# Tuning a minibinder against a DUF4258 protein

The target was a DUF4258 domain-containing protein from Micromonosporaceae.

Target sequence: MSPLSVMEVLHAHGVVRRHIGSAMQVAGQDRKGDWLVVALIEDSDDVYTVASARYLDDEEIEAIARIKGD

Starting minibinder: LNFSLMIVLRLKPEPGGGGAPRTRAFFQLVLEAYERLSPEQRARRRRVYERIARVPDEEALRLARELVRELGLPEDEIDVEVMRSQ

The two are predicted to dock like this:
Amino acid sequence: MSPLSVMEVLHAHGVVRRHIGSAMQVAGQDRKGDWLVVALIEDSDDVYTVASARYLDDEEIEAIARIKGD
Amino acid sequence: LNFSLMIVLRLKPEPGGGGAPRTRAFFQLVLEAYERLSPEQRARRRRVYERIARVPDEEALRLARELVRELGLPEDEIDVEVMRSQ
């Protein structure tokens, strides 16, 4: 997974955000339409560390579709 | 998301894979390392971030790798990339 795909997700519309402690998870689609989840830690103002990024599995994609569809 | 600096940590490929479970374990490891940082360590790291923003790419990467080492992460399993928005 390239850093470009991560940046595409972070700039995408319609992302789903979730906070876990001091971290934030962002799920969204890259320009190819593939769903990713990216985990960020805010180090300071406007400074982030990306600690993980992966493609979603089909079950996770279906769960997101239910959330956005309703 | 607006950012001035982003440090990207990626696990190197592993024979036999690991996929989502390995990535989740690494995320947890990083999160726990951050939670152990003292206020003094966080302040020092902010000063390093300011320096990363002002130096050539090669030095920025070197400093970013030092920040990763200070977290106690397995450096030999991680690719580090620095992205700067100016």

All structures and binding outcomes here were computed by a prediction model, and none was measured in the lab.

## Step 1: T23D

Predicted binding strength for the T23D variant seemed level with the starting design, which remained the baseline. On the binder's first helix, T23 lay against target S52, whereas aspartate leaned on target R54. An acid beside an arginine looks attractive, but no salt bridge appeared, and binder F27 lost touch with target A51.

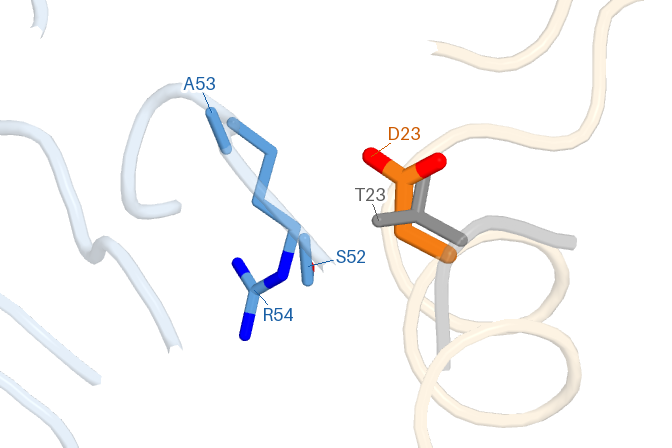
T23D beside target S52, A53 and R54, with the old side chain in gray, the new one in orange and target residues in blue. Only one of the repeated predictions is pictured each time, with dashes for its possible hydrogen bonds; only those that persist from model to model count as bonds in the text.

## Step 2: F27L

The binder was modified through F27L, and its predicted affinity rose. Also on the first helix, F27 had touched three target alanines: A23, A39 and A51. Leucine kept only A39, while binder L1 gained a backbone hydrogen bond to target H11. The shorter contact list does not explain the gain, though a smaller hydrophobic side chain may let the helix settle more comfortably on the target's sheet. F27L was carried forward.

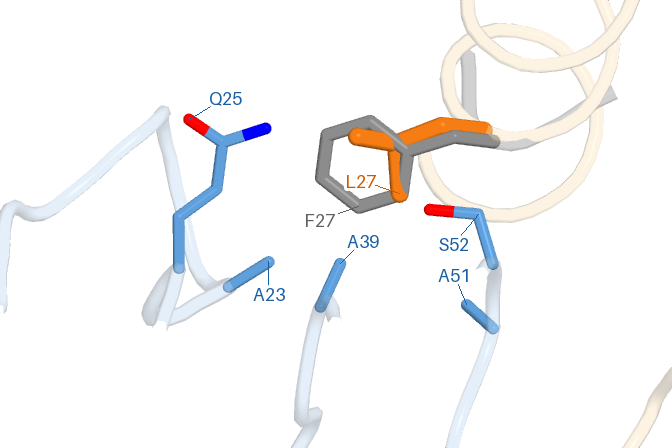
F27L among target A23, Q25, A39, A51 and S52.

## Step 3: M6F/A20G

The call for M6F/A20G was that predicted binding went sharply down. M6, on the binder's first strand, had nestled between the target's helix (M7, L10) and strand (Y48, V50). Binder A20, on the first helix, had touched target R54.

The variant could not be placed on the target with confidence, so there were no new contacts to read. A rigid ring might crowd methionine's site, and glycine might loosen the helix, but this step could not separate the two. Neither was kept.

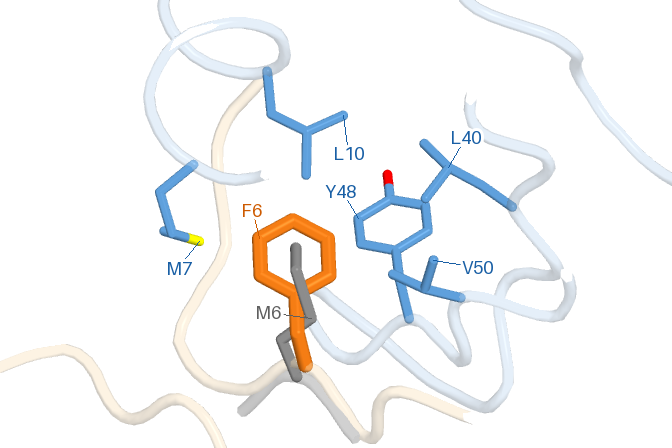
M6F with target M7, L10, L40, Y48 and V50.

## Step 4: N2I

In the N2I variant, the binder's modelled hold on the target was essentially unchanged. Asparagine in this N-terminal loop only grazed target D46 and Y48, and isoleucine did the same. A greasier side chain probably offers little if it stays unburied. The baseline kept N2.

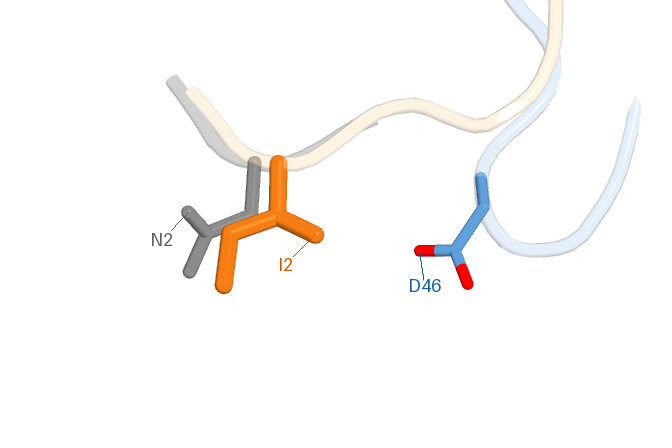
N2I near target D46.

## Step 5: M6Y/V30W

Predicted binding for M6Y/V30W came out far lower than for the baseline, and both mutations were dropped. Tyrosine touched the same target residues as binder M6 had. On the first helix, tryptophan kept V30's contact with target A51 and reached target I41 and T49 too.

Elsewhere, binder L1, T23 and L31 lost their respective contacts with target Y48, S52 and I41. The added bulk may have propped the two surfaces apart, though either ring could have been responsible.

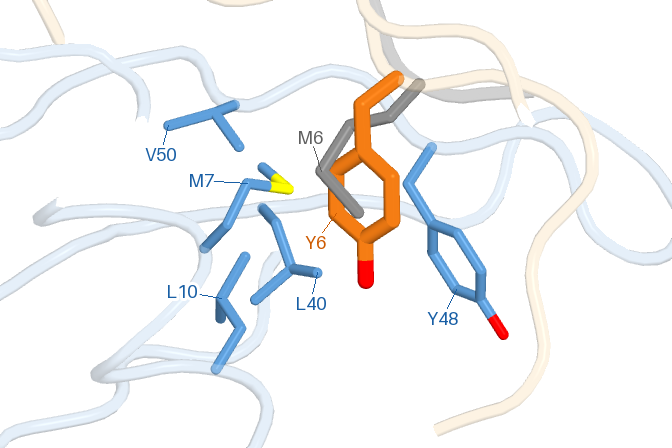
M6Y with target M7, L10, L40, Y48 and V50.

## Step 6: T23N

With T23N in the binder, computed affinity held steady. In this baseline, threonine touched both target S52 and R54. Asparagine kept only R54, and binder L31 picked up target I20. Together with step 1, this suggested that position 23 accepts various small polar side chains. T23 stayed.

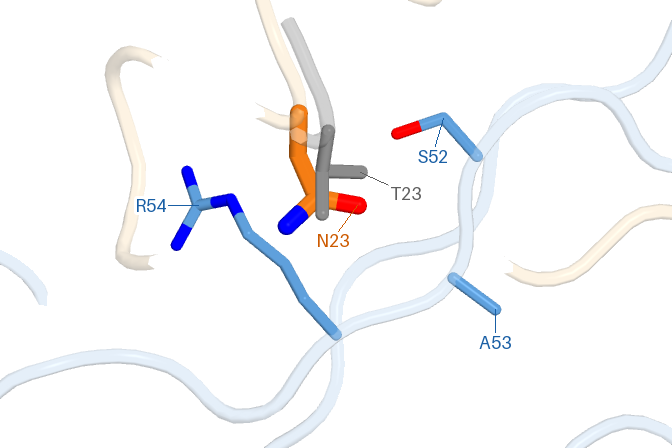
T23N beside target S52, A53 and R54.

## Step 7: S4R/R10L

For S4R/R10L, the prediction was that binding went up. In the binder's opening loop, R4 kept the backbone pairing with target D46 and traded serine's additional hydrogen bond for packing against that residue. On the binder's first strand, R10 had hydrogen-bonded to the backbone of target M1 and touched target P3; leucine rested against both. Binder L1 lost its bond to target H11.

Leucine plausibly suits those nonpolar neighbors, and arginine the acidic loop around target D46, but neither mutation was tested alone. Both joined F27L in the baseline.

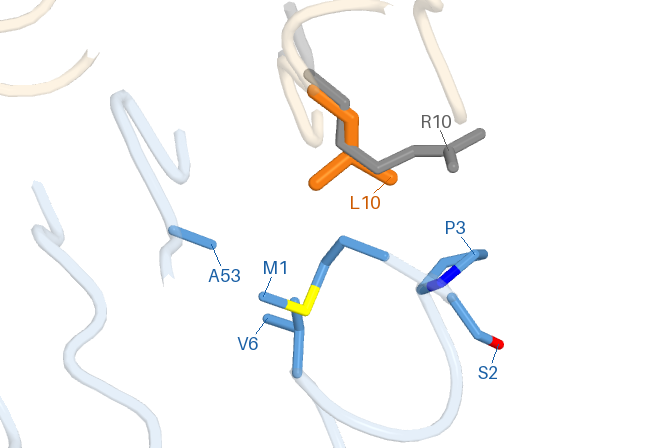
R10L with target M1, S2, P3, V6 and A53.

## Step 8: M6F/L27M

In the M6F/L27M variant, the binder's predicted grip was much weaker, so the baseline stood. Methionine at position 27 touched target A39 just as leucine had. Phenylalanine at position 6 lost target V50 and reached target L40, while binder L1 lost its packing against target L10 and L40. New contacts from binder F3, R4 and L31 did not compensate.

The ring may have displaced L1. Three variants with an aromatic at position 6 had now fared very poorly, which casts suspicion on it, although each carried a second mutation.

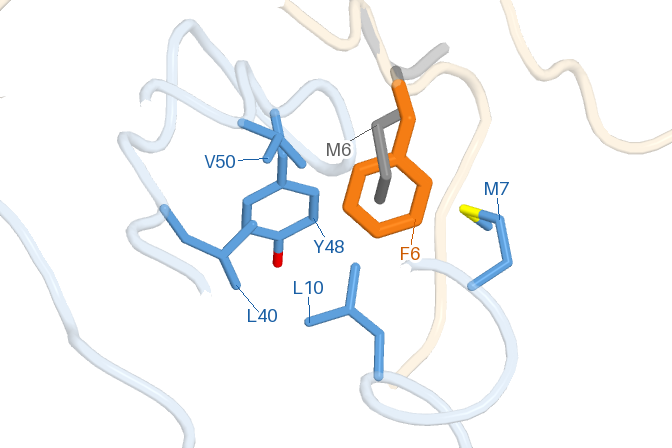
M6F amid target M7, L10, L40, Y48 and V50.

## Step 9: R24Y/R46T

Modelled binding strength for R24Y/R46T seemed lower than for the baseline. Binder R24, on the first helix, sat near target R54, another positive charge, and binder R46, on the second helix, lay against target S44. Neither replacement made a lasting target contact. Any relief from charge repulsion may have been outweighed by losing the S44 contact, and the pair was discarded.

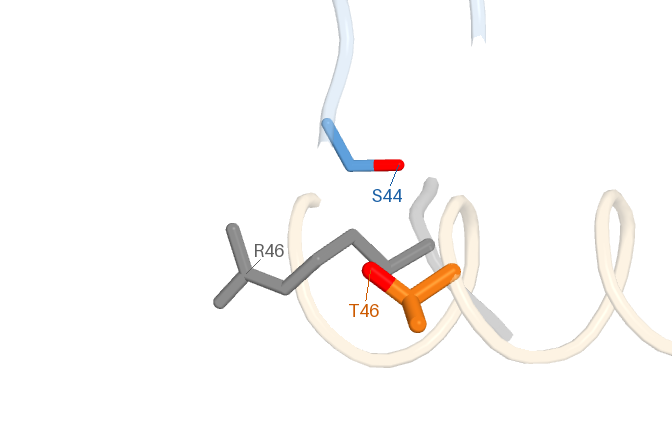
R46T near target S44.

## Step 10: I7L

The binder was altered through I7L, and its expected affinity fell. Position 7 pairs the binder's first strand with the target's through backbone hydrogen bonds to Y48 and V50. Leucine preserved these and added a contact with target T49, while binder L1 lost target L40.

Isoleucine branches close to the backbone and favors strand geometry more than leucine does, so the cost may have been a less well-formed strand. I7 was retained.

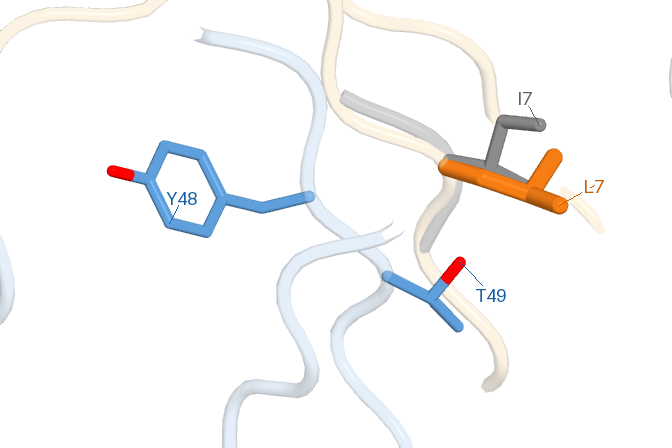
I7L alongside target Y48 and T49.

## Step 11: A20D/Y49I

The computed verdict on A20D/Y49I was that binding went down. Binder A20 had rested on target R54, whereas aspartate only brushed R54 and Y55. On the binder's second helix, isoleucine kept Y49's packing against target D43 and V47 but could not replace its hydrogen bond to D43.

Other contacts shuffled: binder R45 gained a salt bridge to target D43, for instance, and binder R46 left target S44. The missing hydroxyl or the looser contact at position 20 could explain the decline. Neither mutation was kept.

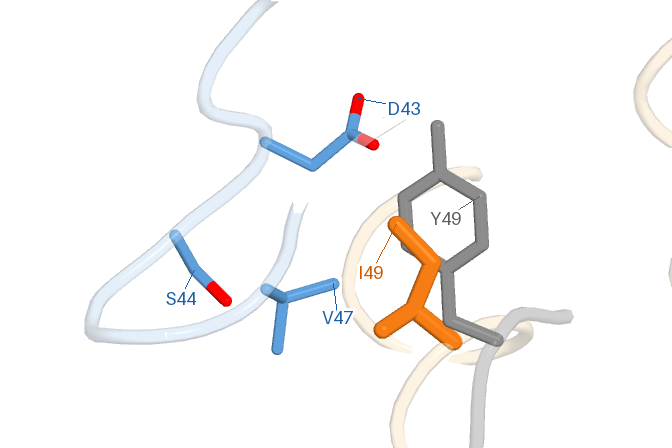
Y49I with target D43, S44 and V47.

## Step 12: N2W/G19K

In the N2W/G19K variant, the binder's predicted hold was weaker. Unlike asparagine, tryptophan settled onto target L10, L40 and Y48, but binder L1 lost exactly those partners, so one binder residue had simply taken another's place. Binder G19, in a loop, had skimmed target R54; lysine found no stable partner, perhaps because like charges repel. The baseline was left alone.

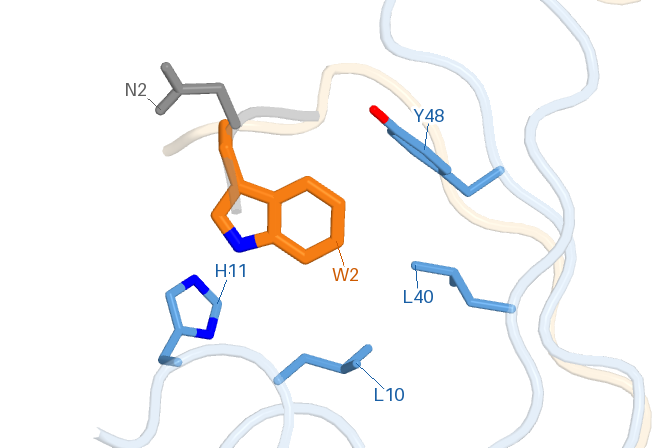
N2W with target L10, H11, L40 and Y48.

## Step 13: E14K

Computed binding strength for E14K looked level with the baseline. Neither side chain at this binder loop position engaged the target consistently, which probably explains why reversing the charge mattered so little. Binder L1 lost target L40 here too, suggesting that this contact alone was dispensable. E14 stayed.

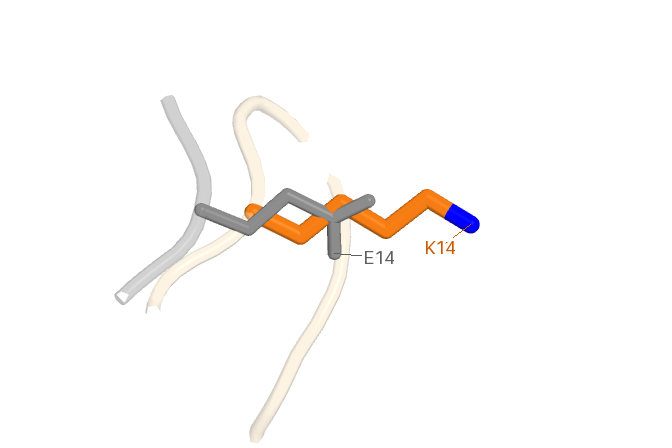
E14K, with no target residue close enough to be drawn.

## Step 14: L9Q/R24W

With L9Q/R24W in the binder, predicted affinity fell steeply. On the first strand, glutamine kept L9's contact with target T49 and its backbone bond to target V50. Tryptophan removed the positive charge near target R54 but found nothing to hold, and binder L10 lost target P3.

These modest changes hardly account for so large a drop. Burying a polar amide or exposing a large hydrophobic ring are both possible costs. The pair was set aside.

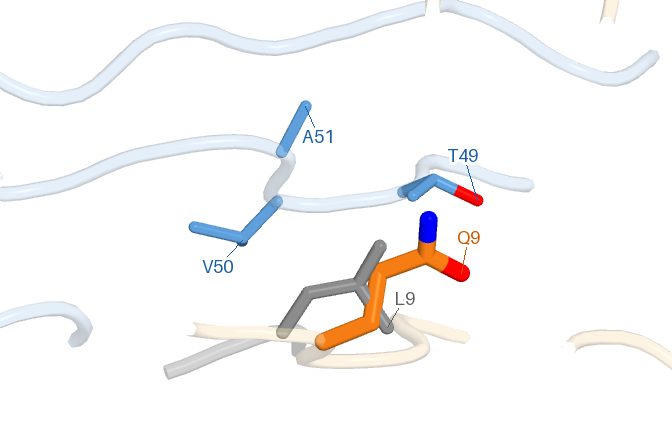
L9Q alongside target T49, V50 and A51.

## Step 15: G19E

The call for G19E was that predicted binding stayed flat. Glutamate could in principle pair with target R54, but from this binder loop it only skimmed the arginine, as glycine had. Binder L1 regained its backbone bond to target H11 without evident benefit, and G19 remained.

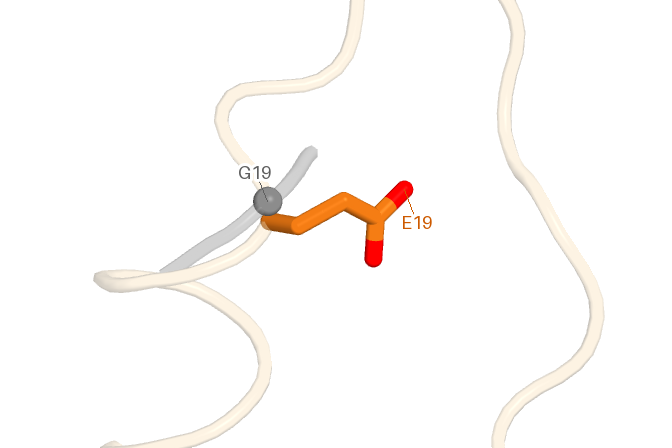
G19E, with no target residue near enough to appear.

## Step 16: I7N/L9F

In the I7N/L9F variant, the binder's modelled hold was far weaker. Both strand positions kept their backbone hydrogen bonds, both new side chains touched target T49, and binder R45 gained a salt bridge with target D43, so the contacts do not explain the loss. Asparagine is a poor strand former, in keeping with the reading of step 10, and phenylalanine may have been too bulky. Neither was adopted.

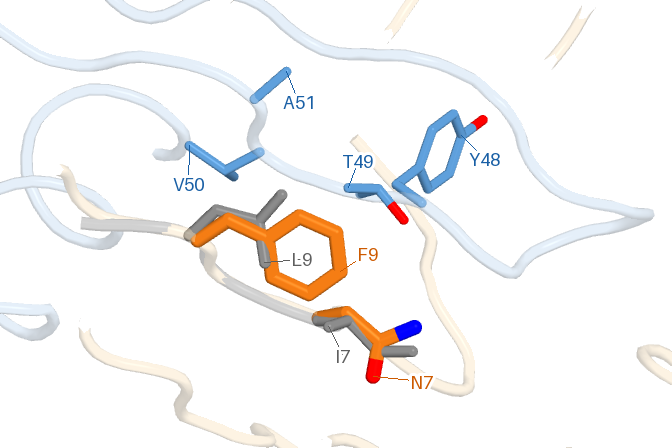
I7N and L9F with target Y48, T49, V50 and A51.

## Step 17: Y34F/E81Y

Predicted binding strength for Y34F/E81Y seemed higher than for the baseline, and both mutations were kept. On the binder's first helix, phenylalanine gave up Y34's hydrogen bonds to target D43 and T49, yet packed against both and against target I41. On the second strand, tyrosine touched target P3 as E81 had, offering a ring well suited to proline.

Binder L9 also gained a backbone bond to target S52, extending the strand pairing, while binder F26 and L31 reached target S52 and A23, respectively. The binder may have seated more closely, though the credit cannot be split between the mutations.

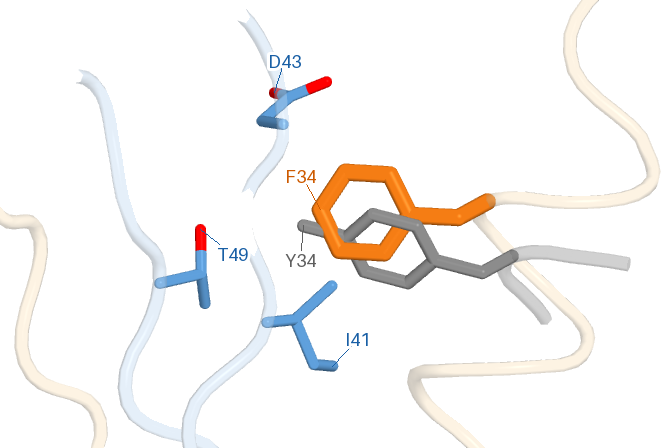
Y34F with target I41, D43 and T49.

## The resulting design

The best design overall carried S4R/R10L/F27L/Y34F/E81Y. It was predicted to bind far better than the starting design, with a confidently modelled interface.

Final sequence: LNFRLMIVLLLKPEPGGGGAPRTRAFLQLVLEAFERLSPEQRARRRRVYERIARVPDEEALRLARELVRELGLPEDEIDVYVMRSQ

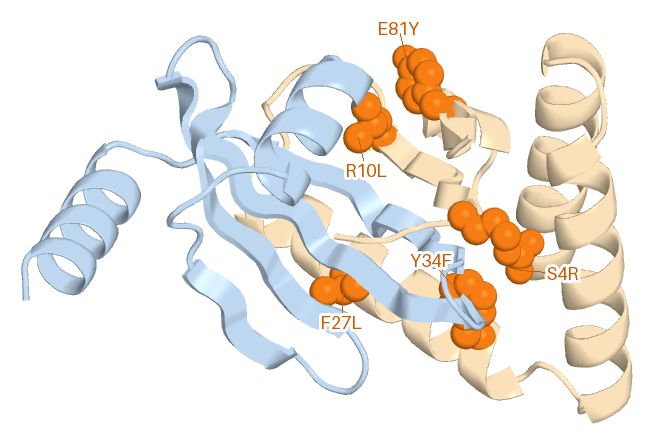
The whole final complex, with the target in pale blue, the binder in pale orange and side chains that differ from the start as orange spheres.

## What this target wants

The predictions favor a binder strand, positions 5 to 9, whose backbone pairs with target D46, Y48, V50 and S52. Along it they favor flexible methionine at 6, strand-forming isoleucine at 7 and leucine at 9. Every variant that altered these three lost predicted affinity, although only I7L did so in isolation.

Around that strand, the favored surface is largely hydrophobic. Binder L27, V30, L31 and F34 covered the target's sheet, with leucine preferred over phenylalanine at 27. Binder L10 and Y81 met target P3, while binder L1 and F3 lay against the target's helix and Y48. Near the acidic stretch from target D43 to D46, the best design placed arginines at 4, 45 and 46 and a hydrogen-bonding tyrosine at 49.

Mostly on the evidence of paired mutations, the predictions discourage aromatics at binder position 6, tryptophan at 30, polar side chains at 7 or 9, and bulk that displaces L1. Single swaps at 2, 14, 19 and 23 made little difference. Above all, they favor side chains that fit around an intact strand pairing over those that merely touch more of the target.